The starting design is a 122-residue nanobody that does not settle into any reliable pose on its target, a 3-hydroxyacyl-[acyl-carrier-protein] dehydratase from Mesonia. All structures and binding outcomes described here are computed rather than measured.

The target sequence, possibly a single domain of the enzyme, is: MLLHQFTSLISEQKETNSLTSVLKINANHEIFEGHFPGQPVTPGVVLIQLFKEEAERFYSKSFKIEQTNQAKFLAVVNPQENNEIELQSVFLEKEDQIQLTGKALQKNNVVLKLKLILKPL

The starting nanobody is: QVQLVESGGGVVQAGGSLRLSCAASGSNFIPVSMAWYRQAPGNVRRLVAAIFSEGGITNYEDSVRGRFTISRDNAENTVSLQMNSLKPEDTAIYYCNVMFFDLSRGKIGHSWGQGTQVTVSS

Residues are numbered sequentially along each chain, not by an antibody scheme. Mutations are always in the nanobody, and each variant is compared with the parent, the best design up to that point.

Gly106→Ala, in CDR3, gives a predicted gain. The nanobody now adopts a pose, with Ala106 just grazing target Leu2 and Leu3. So light a contact hardly explains the result, though replacing glycine may restrict the loop's flexibility. Ala106 is carried forward.

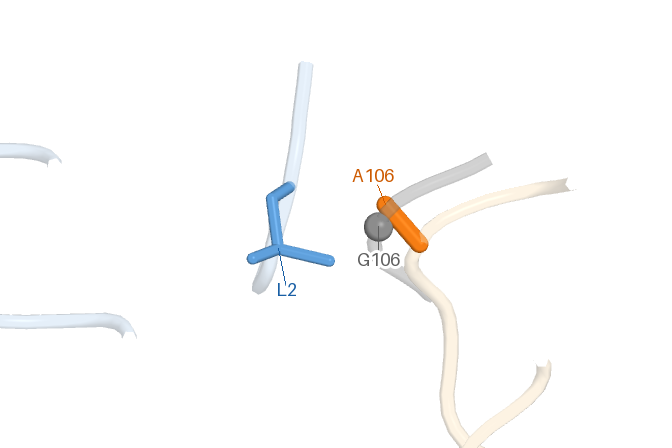
Gly106→Ala near target Leu2, with the old residue in gray, the new in orange and the target in blue. Each close-up shows one of several predicted models, with close polar atoms joined by dashes; the description keeps to bonds found in a majority of the models.

Gly55→Phe, in CDR2, is predicted to strengthen binding greatly. Glycine makes no lasting contact, whereas the phenyl ring lies against target Phe73, Ala75 and Val76. Covering this nonpolar patch probably outweighs the contact lost between binder Met99 and target Ile31. Phe55 joins the parent.

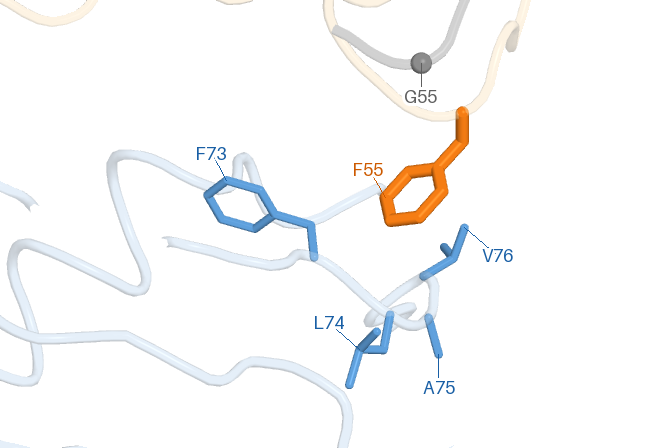
Gly55→Phe beside target Phe73, Leu74, Ala75 and Val76.

With Ser33→Pro, in CDR1, computed binding goes down sharply. Ser33 rests against target His35 and hydrogen-bonds to it, while the variant has no dependable pose. Proline removes the hydroxyl and constrains the backbone, either of which may be costly among this parent's neighbouring residues. The parent is unchanged.

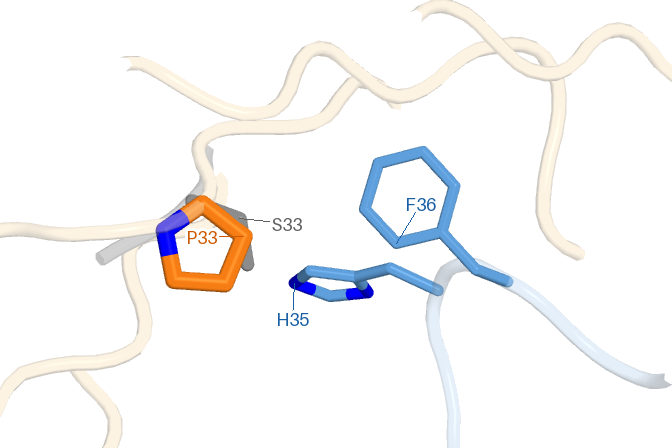
Ser33→Pro with target His35 and Phe36.

Ile108→Phe, in CDR3, underperforms in silico. Isoleucine contacts target Ile31; the ring also reaches target Leu2, Val45 and Val46, but binder Ala106 loses target Met1. The extra bulk may unsettle the loop despite touching more of the surface. Ile108 stays.

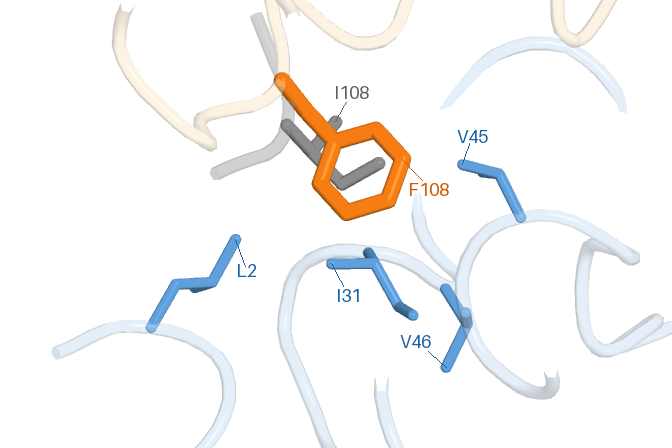
Ile108→Phe among target Leu2, Ile31, Val45 and Val46.

When Ile30→Ser in CDR1 is combined with Phe52→Gln and Ile57→Leu in CDR2, the modelled interaction gets stronger. Ser30 keeps the contact with target Val45. Gln52 gives up target Val41 and Pro43 but stays on Phe36 and adds packing and a hydrogen bond to His35, whose imidazole suits an amide partner. Leu57 retains target Phe36 but not Val41. Nearby, target His35 loses binder Ser33 and Ala35 and gains binder Val32. No single mutation can be credited, and all three are kept.

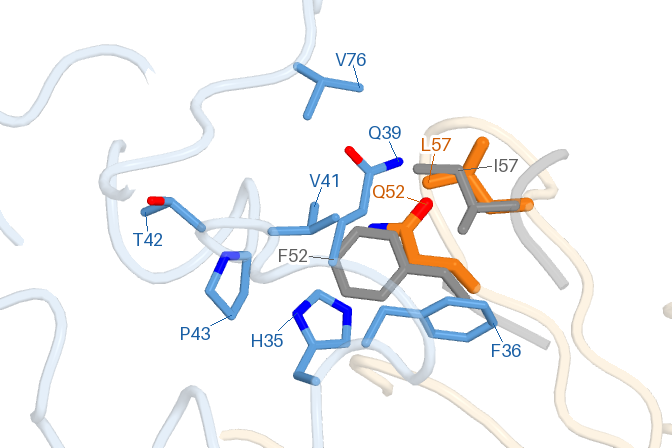
Phe52→Gln and Ile57→Leu around target His35, Phe36, Val41 and Pro43.

Phe55→Arg, Leu57→Phe and Thr58→Trp, all in CDR2, bring a large predicted loss. In the parent, Phe55 covers the target's Phe73 patch, Leu57 lies on target Phe36 and Thr58 skims it. The variant cannot be placed reliably. A charge on the nonpolar patch or crowding by two new rings could be responsible, and none of the mutations is kept.

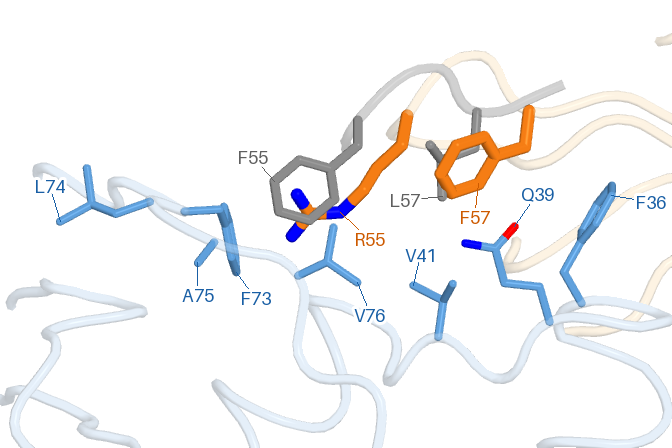
Phe55→Arg and Leu57→Phe with target Phe36, Phe73, Ala75 and Val76.

Ala50→Gly and Phe55→His in CDR2, with Phe101→Tyr and Arg105→Lys in CDR3, are predicted to weaken binding severely. The parent's Ala50 meets target Phe36, its Phe101 lies among target Leu3, Val45, Val46 and Gln49, and its Arg105 brushes target Met1. No convincing pose remains, perhaps because a methyl group is lost and two interface rings become more polar. The parent stands.

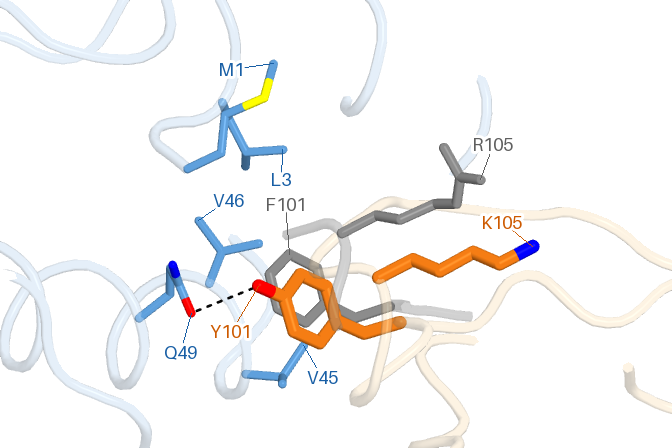
Phe101→Tyr and Arg105→Lys with target Met1, Leu3, Val45, Val46 and Gln49.

His110→Arg, in CDR3, leaves computed binding essentially level. Histidine has no regular partner, whereas the longer arginine hydrogen-bonds to the backbone of target Glu33. Binder Ala106 loses target Met1, and the new bond may do little more than replace one to water. The mutation is not adopted here.

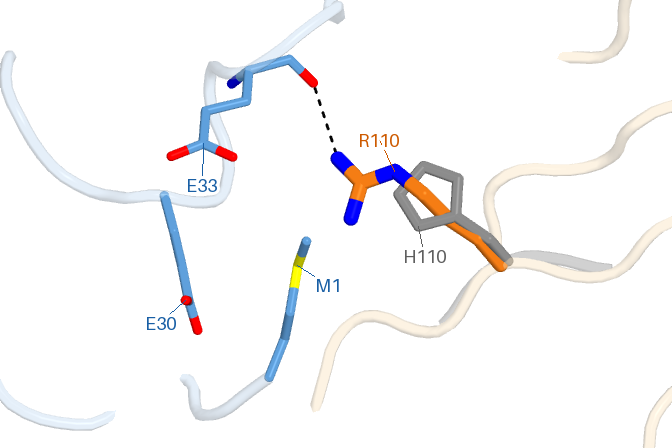
His110→Arg near target Met1, Glu30 and Glu33.

Gln52→Met, in CDR2, produces a predicted loss. Methionine still touches target His35 and Phe36 and adds Val41, but the hydrogen bond to His35 disappears, as does the contact of binder Asn59 with target Phe36. This suggests that the amide is worth more than extra nonpolar contact. Gln52 remains.

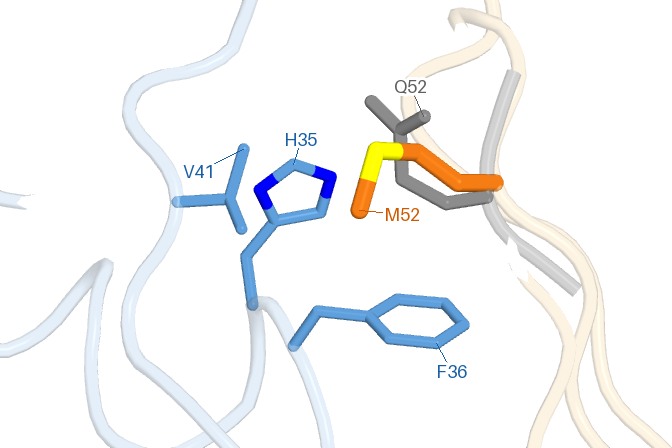
Gln52→Met beside target His35, Phe36 and Val41.

With Phe55→Asp in CDR2 and Phe101→Met and Leu103→Phe in CDR3, the modelled interaction gets much weaker. Asp55 holds target Phe73 but loses Ala75 and Val76. Met101 touches target Ile31 and Val46 in place of the ring's broader footprint, and Phe103 meets target Gln49 where leucine grazed Val45. The pose shifts, and binder Glu54 loses its hydrogen bond to the backbone of target Gly44. Removing both original rings plausibly loosens the fit, and the variant is dropped.

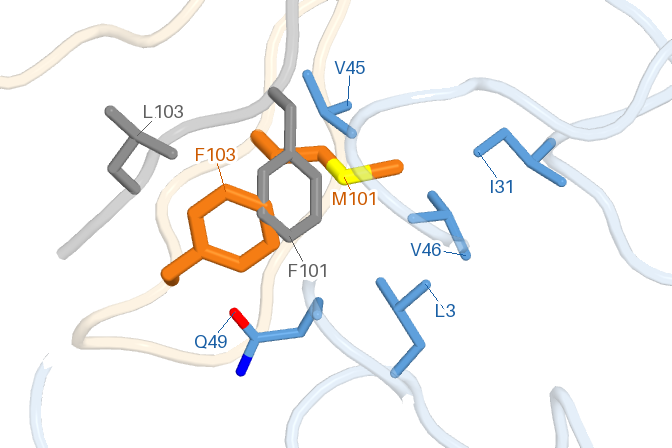
Phe101→Met and Leu103→Phe with target Leu3, Ile31, Val45, Val46 and Gln49.

Ala106→Val, in CDR3, performs about as well as the parent in silico. The side chain exchanges target Met1 for Gln49, and binder Asn59 loses target Phe36. Either small aliphatic residue seems acceptable, and Ala106 is retained.

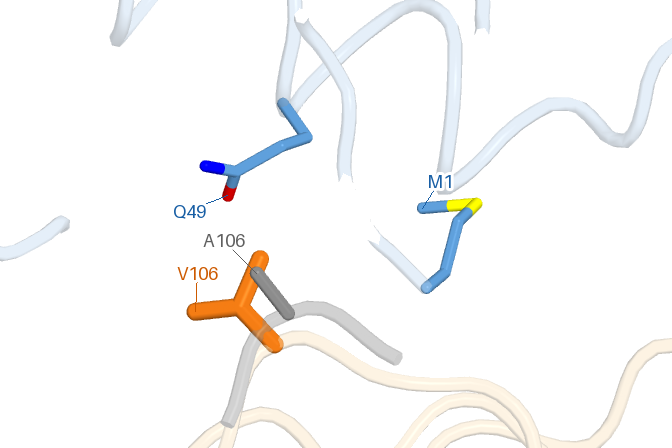
Ala106→Val with target Met1 and Gln49.

Leu57→Gln, in CDR2, sends computed binding far down. Both side chains contact target Phe36, and the only contact lost is between binder Ala106 and target Met1, which scarcely explains so large an effect. A polar amide is probably a poorer cover for the target's ring. Leu57 stays.

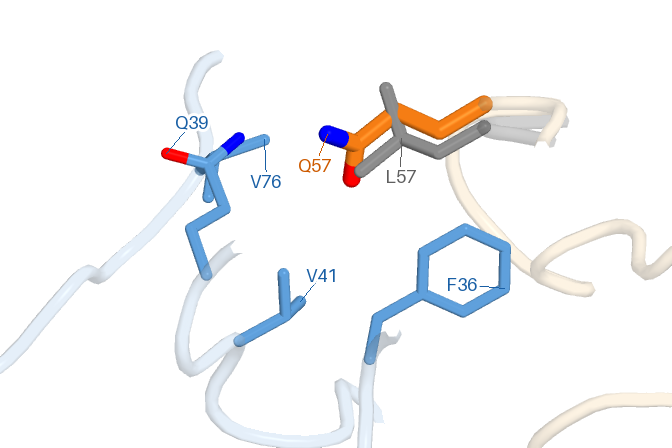
Leu57→Gln near target Phe36, Gln39, Val41 and Val76.

Gln52→Phe in CDR2, together with Met99→Phe, Ala106→Gly and Ile108→Leu in CDR3, underperforms badly in silico. Phe52 regains target Val41 and Pro43 but forfeits the bond to His35. Phe99 also leaves target His35, touching Gly34 while keeping Ile31. Gly106 loses target Met1 and merely skims Leu2, while Leu108 preserves the contact with target Ile31. Withdrawal from the histidine is one likely cause, and the parent is kept.

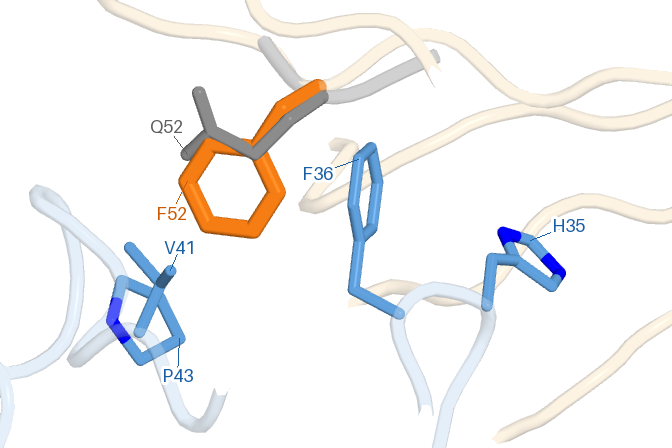
Gln52→Phe with target His35, Phe36, Val41 and Pro43.

Val32→Ile and Ser33→Pro in CDR1, Asn59→Phe in CDR2 and His110→Arg in CDR3 together yield a predicted gain. Ile32 adds target Val45 to its contacts with His35 and Pro43, and Pro33 adds target His35 to Phe36. Phe59 sets a ring where the amide lay, on target Phe36 and Pro37, and Arg110 hydrogen-bonds to the backbone of target Glu30 and Glu33. Proline may now be tolerated because Gln52 has taken over from Ser33 in bonding to target His35. The contributions cannot be separated, and all four mutations pass into the parent.

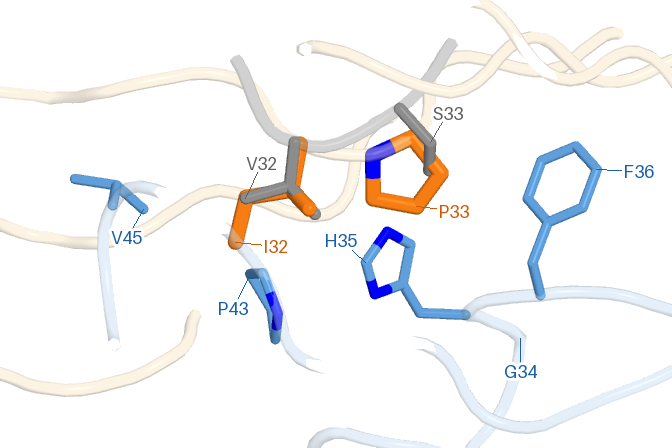
Val32→Ile and Ser33→Pro beside target His35, Phe36, Pro43 and Val45.

Ala50→Val, Ile51→Glu and Thr58→Asp in CDR2, plus Leu103→Ile in CDR3, are predicted to weaken binding greatly. In the parent, Ala50 sits against target Phe36, Ile51 and Thr58 lie at the ring's fringe, and Leu103 grazes target Val45. The variant has no trustworthy pose, possibly because added bulk and two carboxylates are unwelcome around that ring. It is set aside.

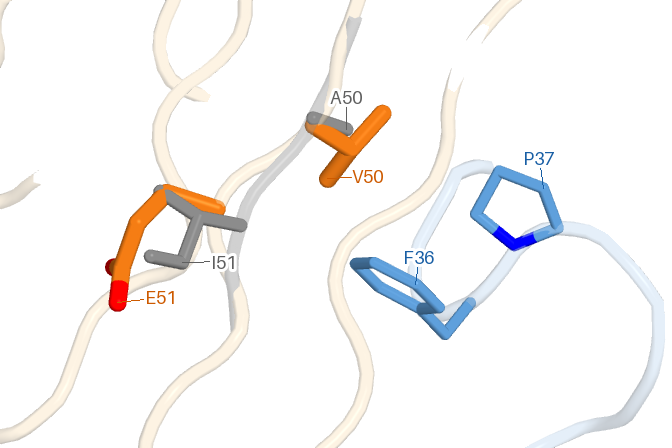
Ala50→Val and Ile51→Glu, overlaid on the parent's pose, with target Phe36 and Pro37.

Computed binding goes down with Phe101→Ile, Ile108→Trp and Arg110→Lys, all in CDR3. Ile101 keeps target Leu3, Val45 and Val46 but loses Gln49, and Lys110 makes none of arginine's backbone bonds. Trp108 extends from target Ile31 to Leu3 and Glu30, hydrogen-bonding to the latter, which apparently does not compensate. The parent is retained.

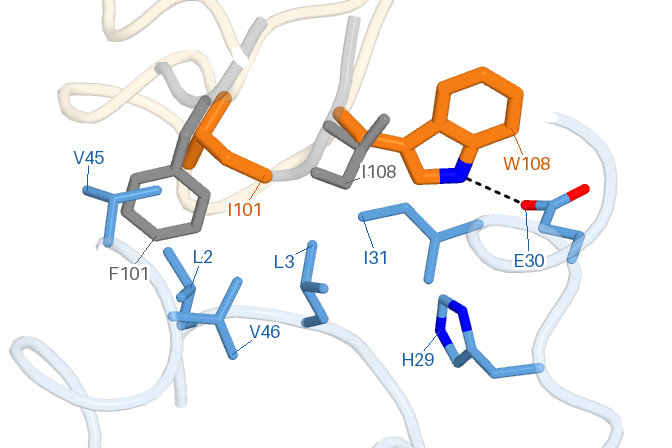
Phe101→Ile and Ile108→Trp among target Leu3, Glu30, Ile31, Val45 and Val46.

The best design overall carries Ile30→Ser, Val32→Ile, Ser33→Pro, Phe52→Gln, Gly55→Phe, Ile57→Leu, Asn59→Phe, Gly106→Ala and His110→Arg. It far outperforms the starting nanobody in silico, and its interface is predicted with confidence.

Its sequence is: QVQLVESGGGVVQAGGSLRLSCAASGSNFSPIPMAWYRQAPGNVRRLVAAIQSEFGLTFYEDSVRGRFTISRDNAENTVSLQMNSLKPEDTAIYYCNVMFFDLSRAKIGRSWGQGTQVTVSS

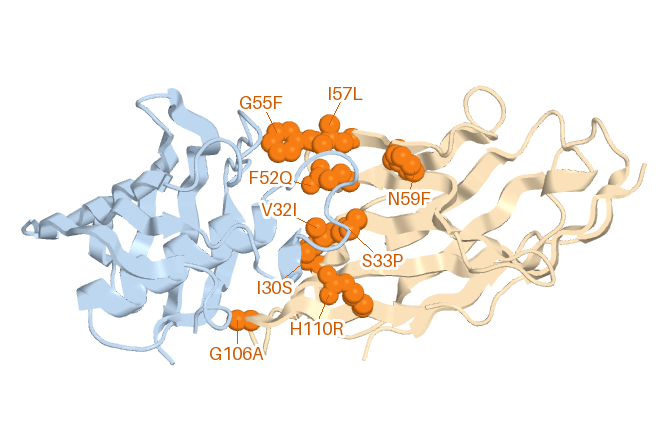
The whole final complex, with the target in pale blue, the binder in pale orange and side chains that differ from the start as orange spheres.

Against this target, the predictions favor a mostly nonpolar interface with a few well-placed hydrogen bonds. The clearest preferences are a hydrophobic ring at binder position 55 for target Phe73, Ala75 and Val76, an aliphatic residue at 57 for target Phe36, and an amide at 52 for target His35. Binder Ile32, Pro33, Ala50, Phe59 and Met99 complete the packing around that target loop, and binder Glu54 bonds to the backbone of target Gly44. In CDR3, the models favor isoleucine over an aromatic residue at 108 and a small aliphatic residue at 106. Binder Phe101 appears to suit the surface around target Val45 and Val46, although it is never mutated alone.

The predictions argue against a polar residue at 57 and, on the evidence of combined mutations, against polar or charged residues at 55 and added bulk or charge around target Phe36. Proline at binder position 33 depends on the accompanying residues, and extra contacts alone do not ensure a predicted gain.